The target is SsrA-binding protein from Metamycoplasmataceae.

Target sequence: MPKLIQKNKIVNFDYQIIEKYECGISLMGWEVKSIRAQNVNLKGSFASFKNGELFLSNMHISLYMAVKGDELRARKLLMHKNQLKRIELKQKQQGYTLVPLSIYWNERSKIKIELVLAKGKNKADKRQSEKEKEIDKKIKLYIK

Starting minibinder sequence: DEEIREELKRLLQEFIKRKAKNSKKYRALRIVFVYSVEKDFEDAKAEAVKARDNEVRARVWMLIYVYAEDPNIQESGRRIALRALQ

A model of the two together, with the target as the first chain:
């Protein structure tokens, strides 16, 4: 049975979801171990194309113990090539954003990314401005 | 070293007070600072990964390093900040 690792809940608040896809993801052994320990953060991550290939950027996987590695490296997303071409065209033509909605174990015990093609909401811009005002007030409180 | 973290904390606070206030360039730094003081490191990291300017990236992860109490979060902040300075 599929098992959720983490859901990026803010995606539904910040974006209008156009399409959803299941992707594989190319991971190193230490990254799989860290993800099994829940040491992953999808917040702030996004996907972009490089030379016709799709990469997930800014996903943070914390190192497990004293293992050497790059916690923020870009990671290749695995999908059928014809689907990748369609998504790239839609992104370029419509200005859509590719963001991960969730990371999970599928029924075959493989780590998968639920990727969404999404459009930003006008309402999210107003909420962001309000959050920034709150941050500035707190800075005044925390720094004298 | 704890003495180093305390000195870095002081320097980062002074930088925010003098140079990051009202700065569009340092928006991420102000946000990460507040989250780090409040010990909201999931949200601090989520904002820190958005920083693309190496100067800003180094400072936001250094904030996580100096305010984190969990050694694993401290070490992640230190490593990522140092890499951004290369």
């Amino acid at each position: 049975m599929p098992k959720l690792i983490q859901k990026n809940k803010i995606v539904n608040f910040d974006y209008q979801i156009i399409e959803k896809y299941e992707c594989g993801i190319s991971l190193m052994g230490w990254e799989v171990k860290s993800i099994r320990a829940q040491n992953v953060n999808l917040k702030g991550s996004f996907a972009s194309f490089k030379n016709g290939e799709l990469f997930l950027s800014n996903m943070h996987i914390s190192l497990y113990m004293a293992v050497k590695g790059d916690e923020l490296r870009a990671r290749k997303l695995l999908m059928h090539k014809n689907q990748l071409k369609r998504i790239e065209l839609k992104q370029k033509q419509q200005g859509y954003t590719l963001v991960p909605l969730s990371i999970y174990w599928n029924e075959r015990s493989k780590i998968k990314i639920e990727l969404v093609l999404a459009k930003g909401k006008n309402k999210a811009d107003k909420r962001q401005s309000e959050k920034e005002k709150e941050i500035d007030k707190k800075i005044k409180l925390y720094i004298k | 070293d704890e003495e180093i973290r305390e000195e870095l904390k002081r320097l980062l606070q002074e930088f925010i007070k003098r140079k990051a206030k009202n700065s569009k360039k340092y928006r991420a730094l102000r946000i990460v600072f507040v989250y780090s003081v409040e010990k909201d490191f999931e949200d601090a990291k989520a904002e820190a990964v958005k920083a693309r300017d190496n100067e800003v990236r180094a400072r936001v992860w250094m904030l996580i390093y100096v305010y984190a109490e969990d050694p694993n979060i401290q070490e992640s902040g230190r490593r990522i900040a140092l890499r951004a300075l290369q």

Every structure and every change in binding described here is a computational prediction, not a measurement.

The first mutation, K45E, likely leaves complex formation about where it was. In the starting design, which serves as the reference until a variant outperforms it, Lys45 sits on the binder's third helix and only grazes the target's Asn41, His60 and Ser62. Glutamate reverses the charge and forms hydrogen bonds with Asn41 and His60. New hydrogen bonds need not bring a net gain, perhaps because polar groups must give up bonds to water to make them. Lys45 stays.

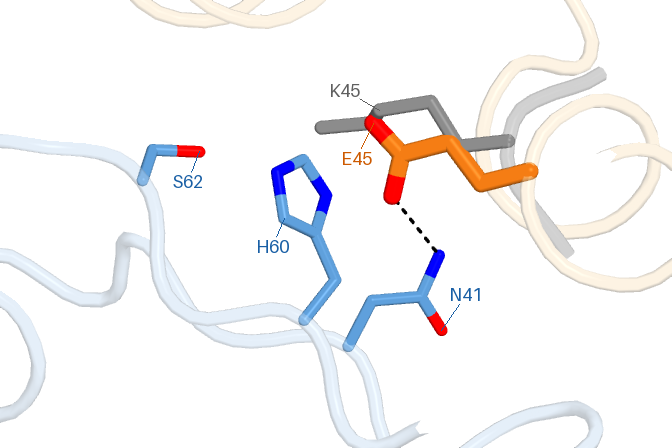
K45E is shown with the old side chain in gray, the new one in orange, and the target's Asn41, His60 and Ser62 in blue. Dashes in these pictures mark polar contacts in a single prediction; some don't hold up in repeat predictions, and the text doesn't count them.

The E38D form of the binder is predicted to grip the target about as tightly as the reference. Glu38, on the second helix, lies against the target's Lys138 and Tyr142, forming a salt bridge with the lysine and a hydrogen bond with the tyrosine. Aspartate offers the same charge with less reach, which may suffice, but the variant cannot be placed reliably enough to tell which contacts survive. The mutation is not kept.

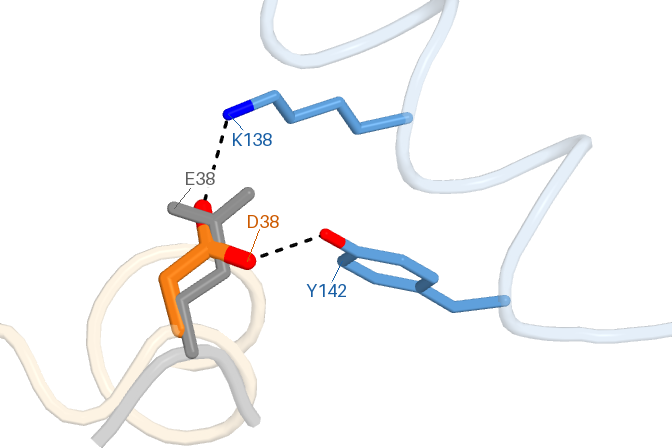
E38D is shown beside the target's Lys138 and Tyr142.

Engineered into the reference, the I31A mutation loosens predicted binding. Ile31, also on the second helix, rests against Ile135 of the target's C-terminal helix. The variant's binding geometry is uncertain, but alanine's lone methyl group probably cannot cover that hydrophobic partner as isoleucine does. Ile31 is retained.

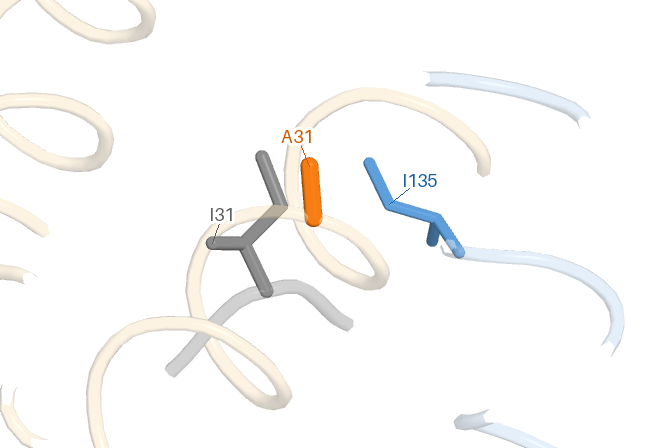
I31A is shown beside the target's Ile135.

When A46R and V49S are introduced together, the modelled complex is about as tight as before. Both positions lie on the third helix and face target loops: Ala46 meets Lys43, while Val49 nestles among Gly44, Asn58 and Leu72 and makes a backbone hydrogen bond with Asn58. One side chain becomes long and charged, the other small and polar. No dependable arrangement emerges for this variant, and the result could reflect either mild effects or opposing ones that cancel. Neither mutation is carried forward.

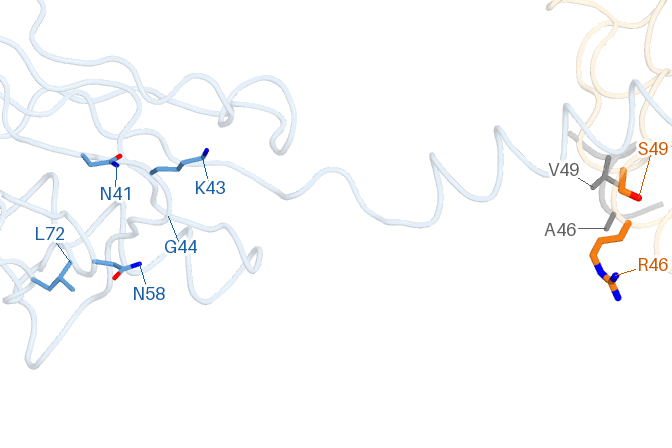
A46R and V49S are shown with the target's Asn41, Lys43, Gly44, Asn58 and Leu72.

For the I16V variant, the computed verdict is a roughly equivalent binder. Ile16, on the first helix, touches Ile143 near the end of the target chain. Valine is a carbon smaller but still branched and hydrophobic, so it may serve the same purpose, although its contacts are unresolved. The starting design remains the reference.

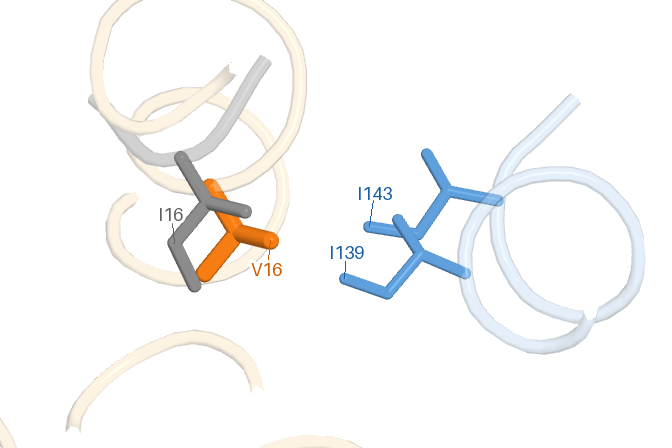
I16V is shown with the target's Ile139 and Ile143.

A46G likely favors complex formation, and by a large margin. Where Ala46 pressed against the target's Lys43, glycine only brushes Asn41, Lys43 and Gly44. Meanwhile the binder's Glu42, one helical turn away, gains packing against Lys43. A plausible reading is that removing the methyl group lets the third helix settle better against this loop, outweighing glycine's usual cost to helix stability. Simple crowding may not be the whole story, since arginine was tolerated here alongside V49S. The A46G variant becomes the reference.

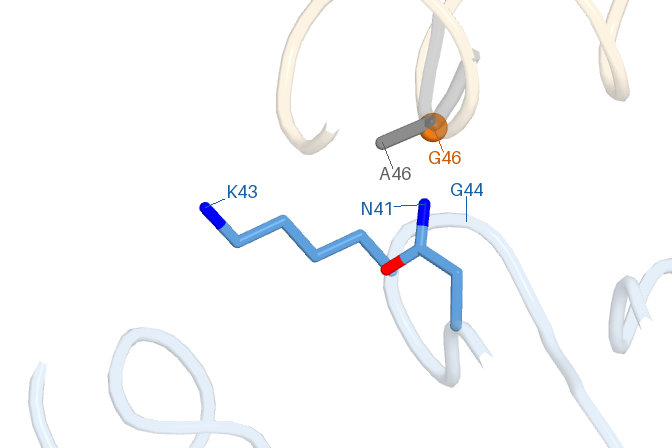
A46G is shown with the target's Asn41, Lys43 and Gly44.

The R30K form of the binder is expected to grip the target far less tightly than this new reference. Arg30, on the second helix, forms a salt bridge with the target's Asp136 and lies against Ile139. Lysine preserves the charge, but it is shorter and lacks the flat guanidinium group that can engage both oxygens of a carboxylate. With no trustworthy placement for the variant, it is only an inference that this site depends on arginine's reach and shape. Arg30 stays.

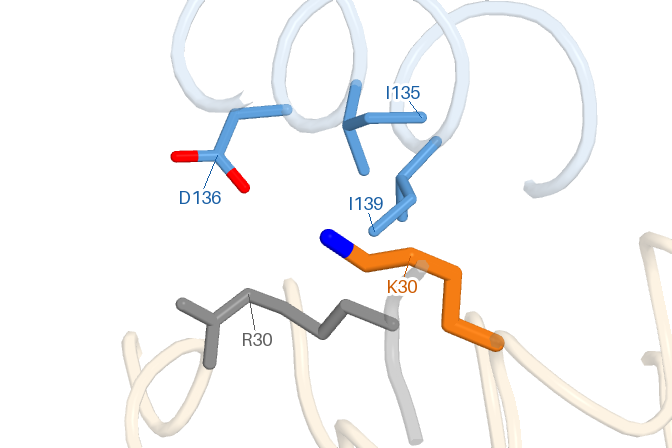
R30K is shown with the target's Ile135, Asp136 and Ile139, with the variant laid onto the reference pose.

Built into the reference together, W61I and S76R greatly loosen predicted binding. Trp61, on the fourth helix, contacts the target's His60 and Leu72, and Ser76, on the fifth, hydrogen-bonds to Glu71. Isoleucine gives up a broad aromatic surface, while arginine, though attractive to a glutamate in principle, needs much more room than serine. Either change could be responsible, and the modelled complex is too uncertain to separate them. Both are discarded.

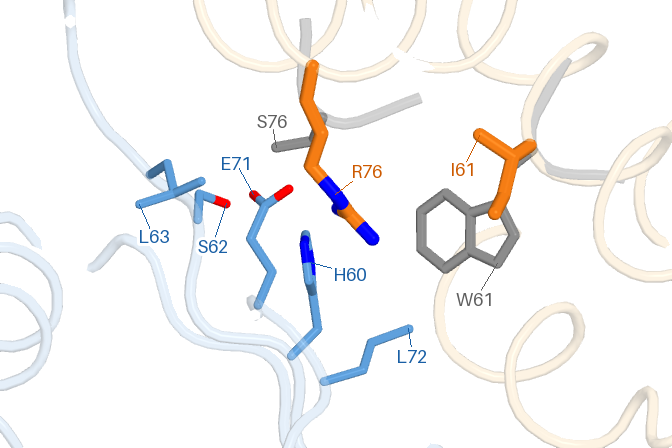
W61I and S76R are superimposed on the reference pose, with the target's His60, Ser62, Leu63, Glu71 and Leu72.

When I80R is introduced, the computed complex is much weaker. Ile80, on the fifth helix, sits against the target's Glu71 and Leu72. A nearby glutamate can make a positive charge look inviting, but the existing contact is one of packing, and glutamate has a nonpolar stem as well as a charged tip. Arginine probably fits this patch poorly, though where it would lie is unclear. Ile80 is retained.

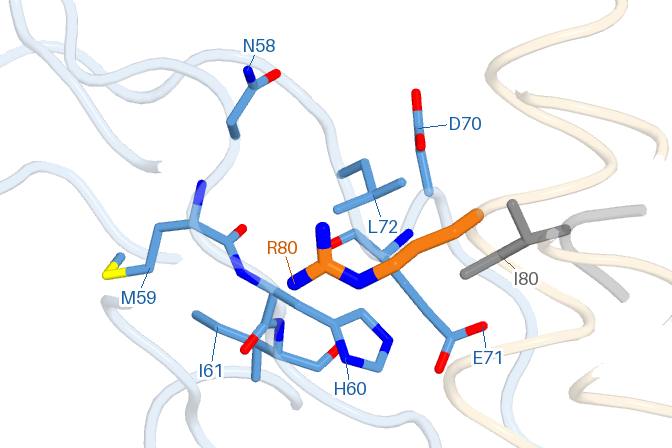
I80R is overlaid on the reference pose, among target residues that include Asn58, His60, Asp70, Glu71 and Leu72.

For the E42D variant, the predicted verdict is an improved binder. On the third helix, Asp42 does what Glu42 did, making a backbone hydrogen bond with the target's Asn41 and leaning on Lys43. Elsewhere, the binder's Tyr35 gains a hydrogen bond to the target's Lys131. The shorter acid may allow a subtly better seating of the binder, but its own contacts do not explain the gain. E42D joins A46G in the reference.

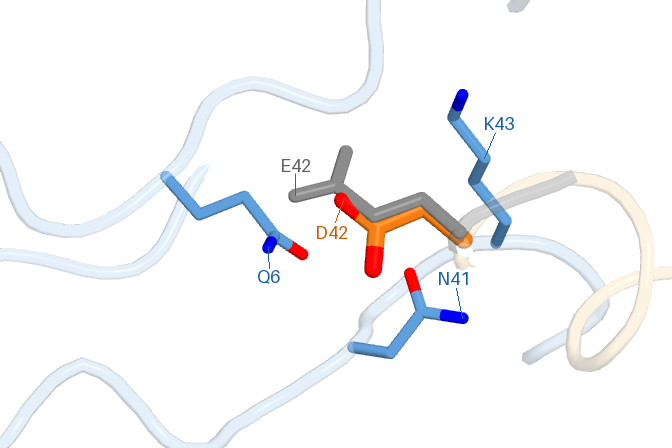
E42D is shown with the target's Gln6, Asn41 and Lys43.

D43L likely disfavors complex formation. Asp43, on the third helix, forms a salt bridge with the target's Lys43. Leucine still lies against that lysine but cannot pair with its charge. Other contacts also disappear: the binder's Tyr35 loses its hydrogen bond to Lys131, and its Lys45 no longer rests on His60. Nonpolar contact thus seems a poor substitute for a charge pair that may help position the helix. Asp43 stays.

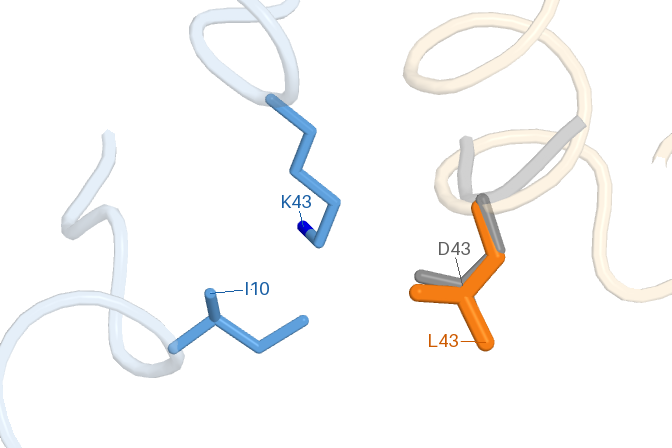
D43L is shown with the target's Ile10 and Lys43.

The D42H form of the binder is predicted to hold the target far less tightly. Histidine keeps aspartate's backbone hydrogen bond to the target's Asn41 and its contact with Lys43, and adds further hydrogen bonding and packing with Asn41. The binder's Val34 even picks up the target's Ile139. These richer contacts do not account for the loss. Because both glutamate and aspartate fare better here, one reasonable inference is that negative charge near the target's Lys43 matters more than added contact. Asp42 is retained.

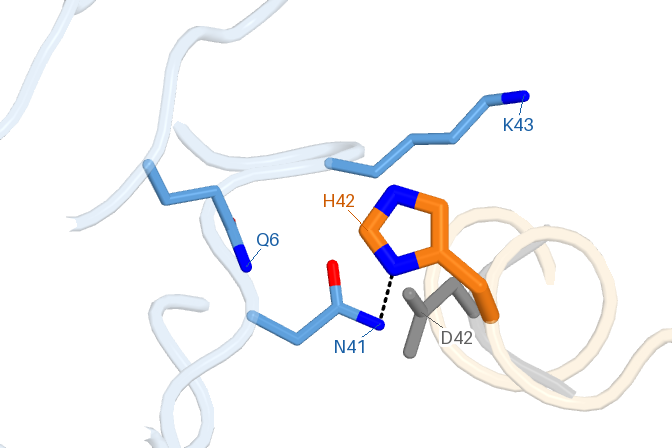
D42H is shown with the target's Gln6, Asn41 and Lys43.

Placed in the reference, the V49L mutation sharply loosens modelled binding. Val49 occupies a niche formed by the target's Gly44, Asn58 and Leu72, with a backbone hydrogen bond to Asn58. Leucine is also hydrophobic, but it is longer and branches farther from the backbone. Its position cannot be established, yet a size limit would fit both this result and the earlier tolerance of serine, albeit in a double mutant. Val49 stays.

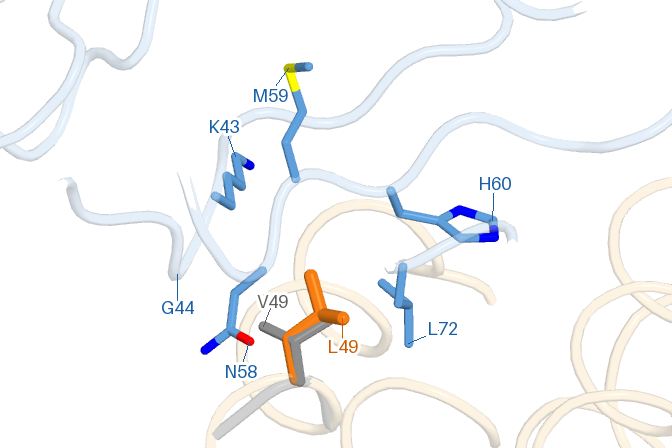
V49L is laid onto the reference pose, among target residues that include Gly44, Asn58, His60 and Leu72.

When Q13P and N72V are introduced together, the predicted complex is tighter. On the first helix, Pro13 lies against the target's Ile143, as Gln13 did. On the fifth, Asn72 had no lasting contact with the target, whereas Val72 lightly touches Ser62 and Leu63. Each mutation puts a nonpolar side chain near a hydrophobic target residue, which may help, but neither is tested alone, so neither can take the credit. Proline also tends to disrupt helices, making this a result to generalize cautiously. Both mutations enter the reference.

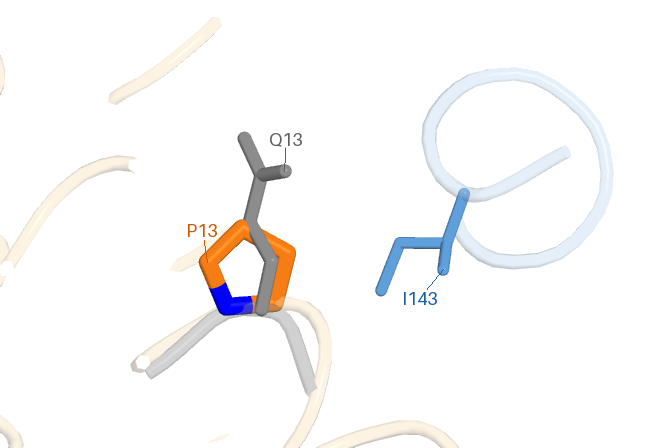
Q13P is shown beside the target's Ile143.

For the F41L variant, the computed verdict is a severely impaired binder. Phe41, on the third helix, has no persistent contact with the target, and the leucine variant cannot be positioned with any certainty, so contacts offer no explanation. The aromatic ring may support the binder's own fold next to its Asp42 and Asp43. The reference keeps Phe41.

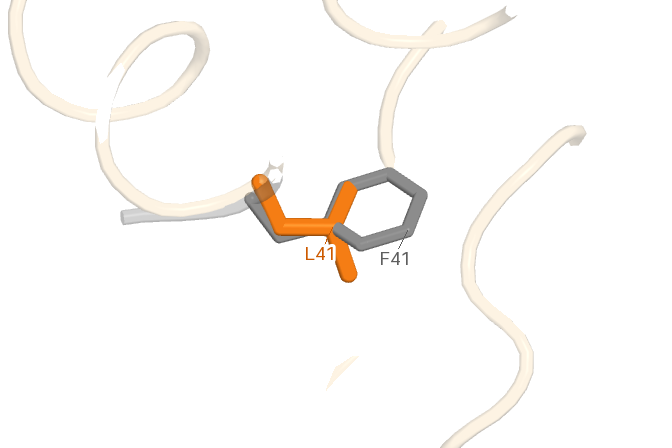
F41L is overlaid on the reference pose, with no target residue close enough to be drawn.

K45I likely disfavors complex formation strongly. In the current reference, Lys45 lies against the target's His60. Isoleucine makes no stable contact with the target, and the binder's Asp42 also loses its packing against Lys43. Glutamate was tolerated at position 45 in the starting design, so positive charge is probably not the requirement. A long, flexible side chain with a polar tip may simply suit this site better than a stiff, branched hydrophobic one. The mutation is dropped.

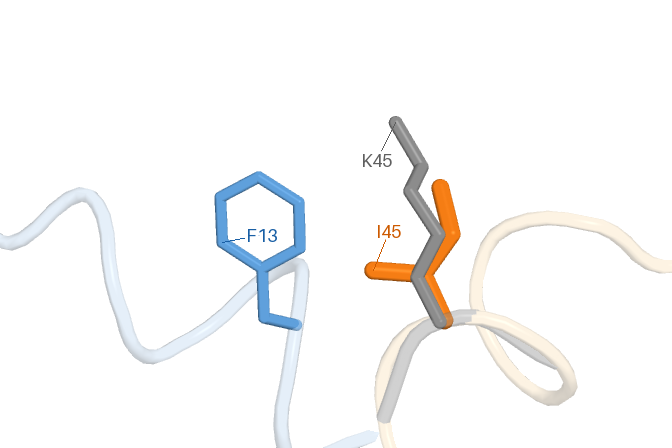
K45I is shown near the target's Phe13, with the reference binder laid onto the variant's pose.

The Y35T form of the binder is expected to grip the target much less tightly. Tyr35, on the second helix, only skims the target's Lys131 in this reference. Threonine has no sustained target contact, and the distant salt bridge between the binder's Arg79 and the target's Glu71 is lost. So large an effect from so light a contact suggests that the tyrosine ring helps maintain the binder's shape or orientation. Tyr35 stays.

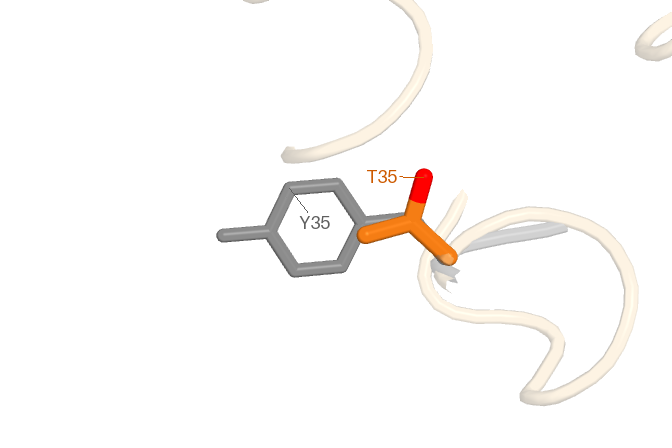
Y35T is shown with the reference binder laid onto the variant's pose and no target residue near enough to be drawn.

Engineered into the reference as a pair, F41L and K45I greatly loosen predicted binding. These third-helix mutations remove both the Phe41 ring, which has no regular target partner, and the lysine that rests on the target's His60. The resulting geometry is unresolved, but each mutation was strongly unfavorable alone, and there is no sign that one compensates for the other. Neither is adopted.

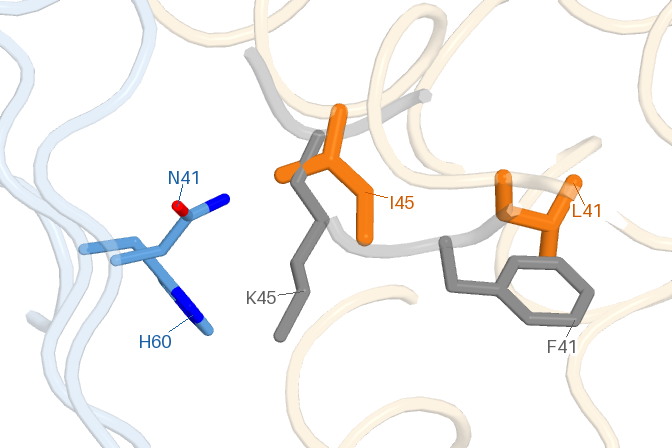
F41L and K45I are superimposed on the reference pose, with the target's Asn41 and His60.

The best design overall carries Q13P, E42D, A46G and N72V. It is predicted to bind far better than the starting design, and its interface is modelled with confidence.

Final minibinder sequence: DEEIREELKRLLPEFIKRKAKNSKKYRALRIVFVYSVEKDFDDAKGEAVKARDNEVRARVWMLIYVYAEDPVIQESGRRIALRALQ

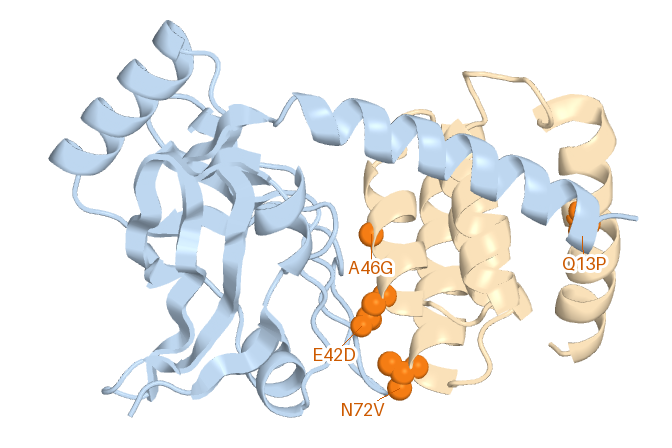
The whole final complex is shown with the target in pale blue, the binder in pale orange, and the side chains that differ from the start as orange spheres.

The predictions favor a binder that engages both the target's C-terminal helix and its loops. Along that helix, hydrophobic binder residues supply the packing: Pro13, Ile16 and Phe33, with help from Lys17, meet Ile143, while Ile31 and Val34 cover Ile135, and Phe33 and Val37 meet Tyr142. Position 31 appears to need more bulk than alanine, whereas position 16 accepts valine. Around this strip, the binder's Arg27, Arg30, Glu38 and Glu47 pair with the target's Glu132, Asp136, Lys138 and Lys131, respectively. Arginine is strongly preferred to lysine at position 30, while either acid serves at 38.

Against the target loop from Asn41 to Gly44, the predictions favor small and acidic binder residues: aspartate at 42 and 43, and glycine at 46. Nearby, they favor a compact valine at binder position 49 and a flexible polar side chain at 45. The target's Leu72 is covered by the binder's Val49, Trp61 and Ile80, and its acidic Asp70 and Glu71 are met by Arg83, Arg79 and Ser76. Pro13 and Val72 are supported only as a pair.

The changes to avoid, by these predictions, are histidine at binder position 42, hydrophobic replacements at 43 or 45, leucine at 49, arginine at 80, and W61I combined with S76R. They also favor keeping the binder's aromatic Tyr35 and Phe41, even though these residues make little or no direct contact with the target.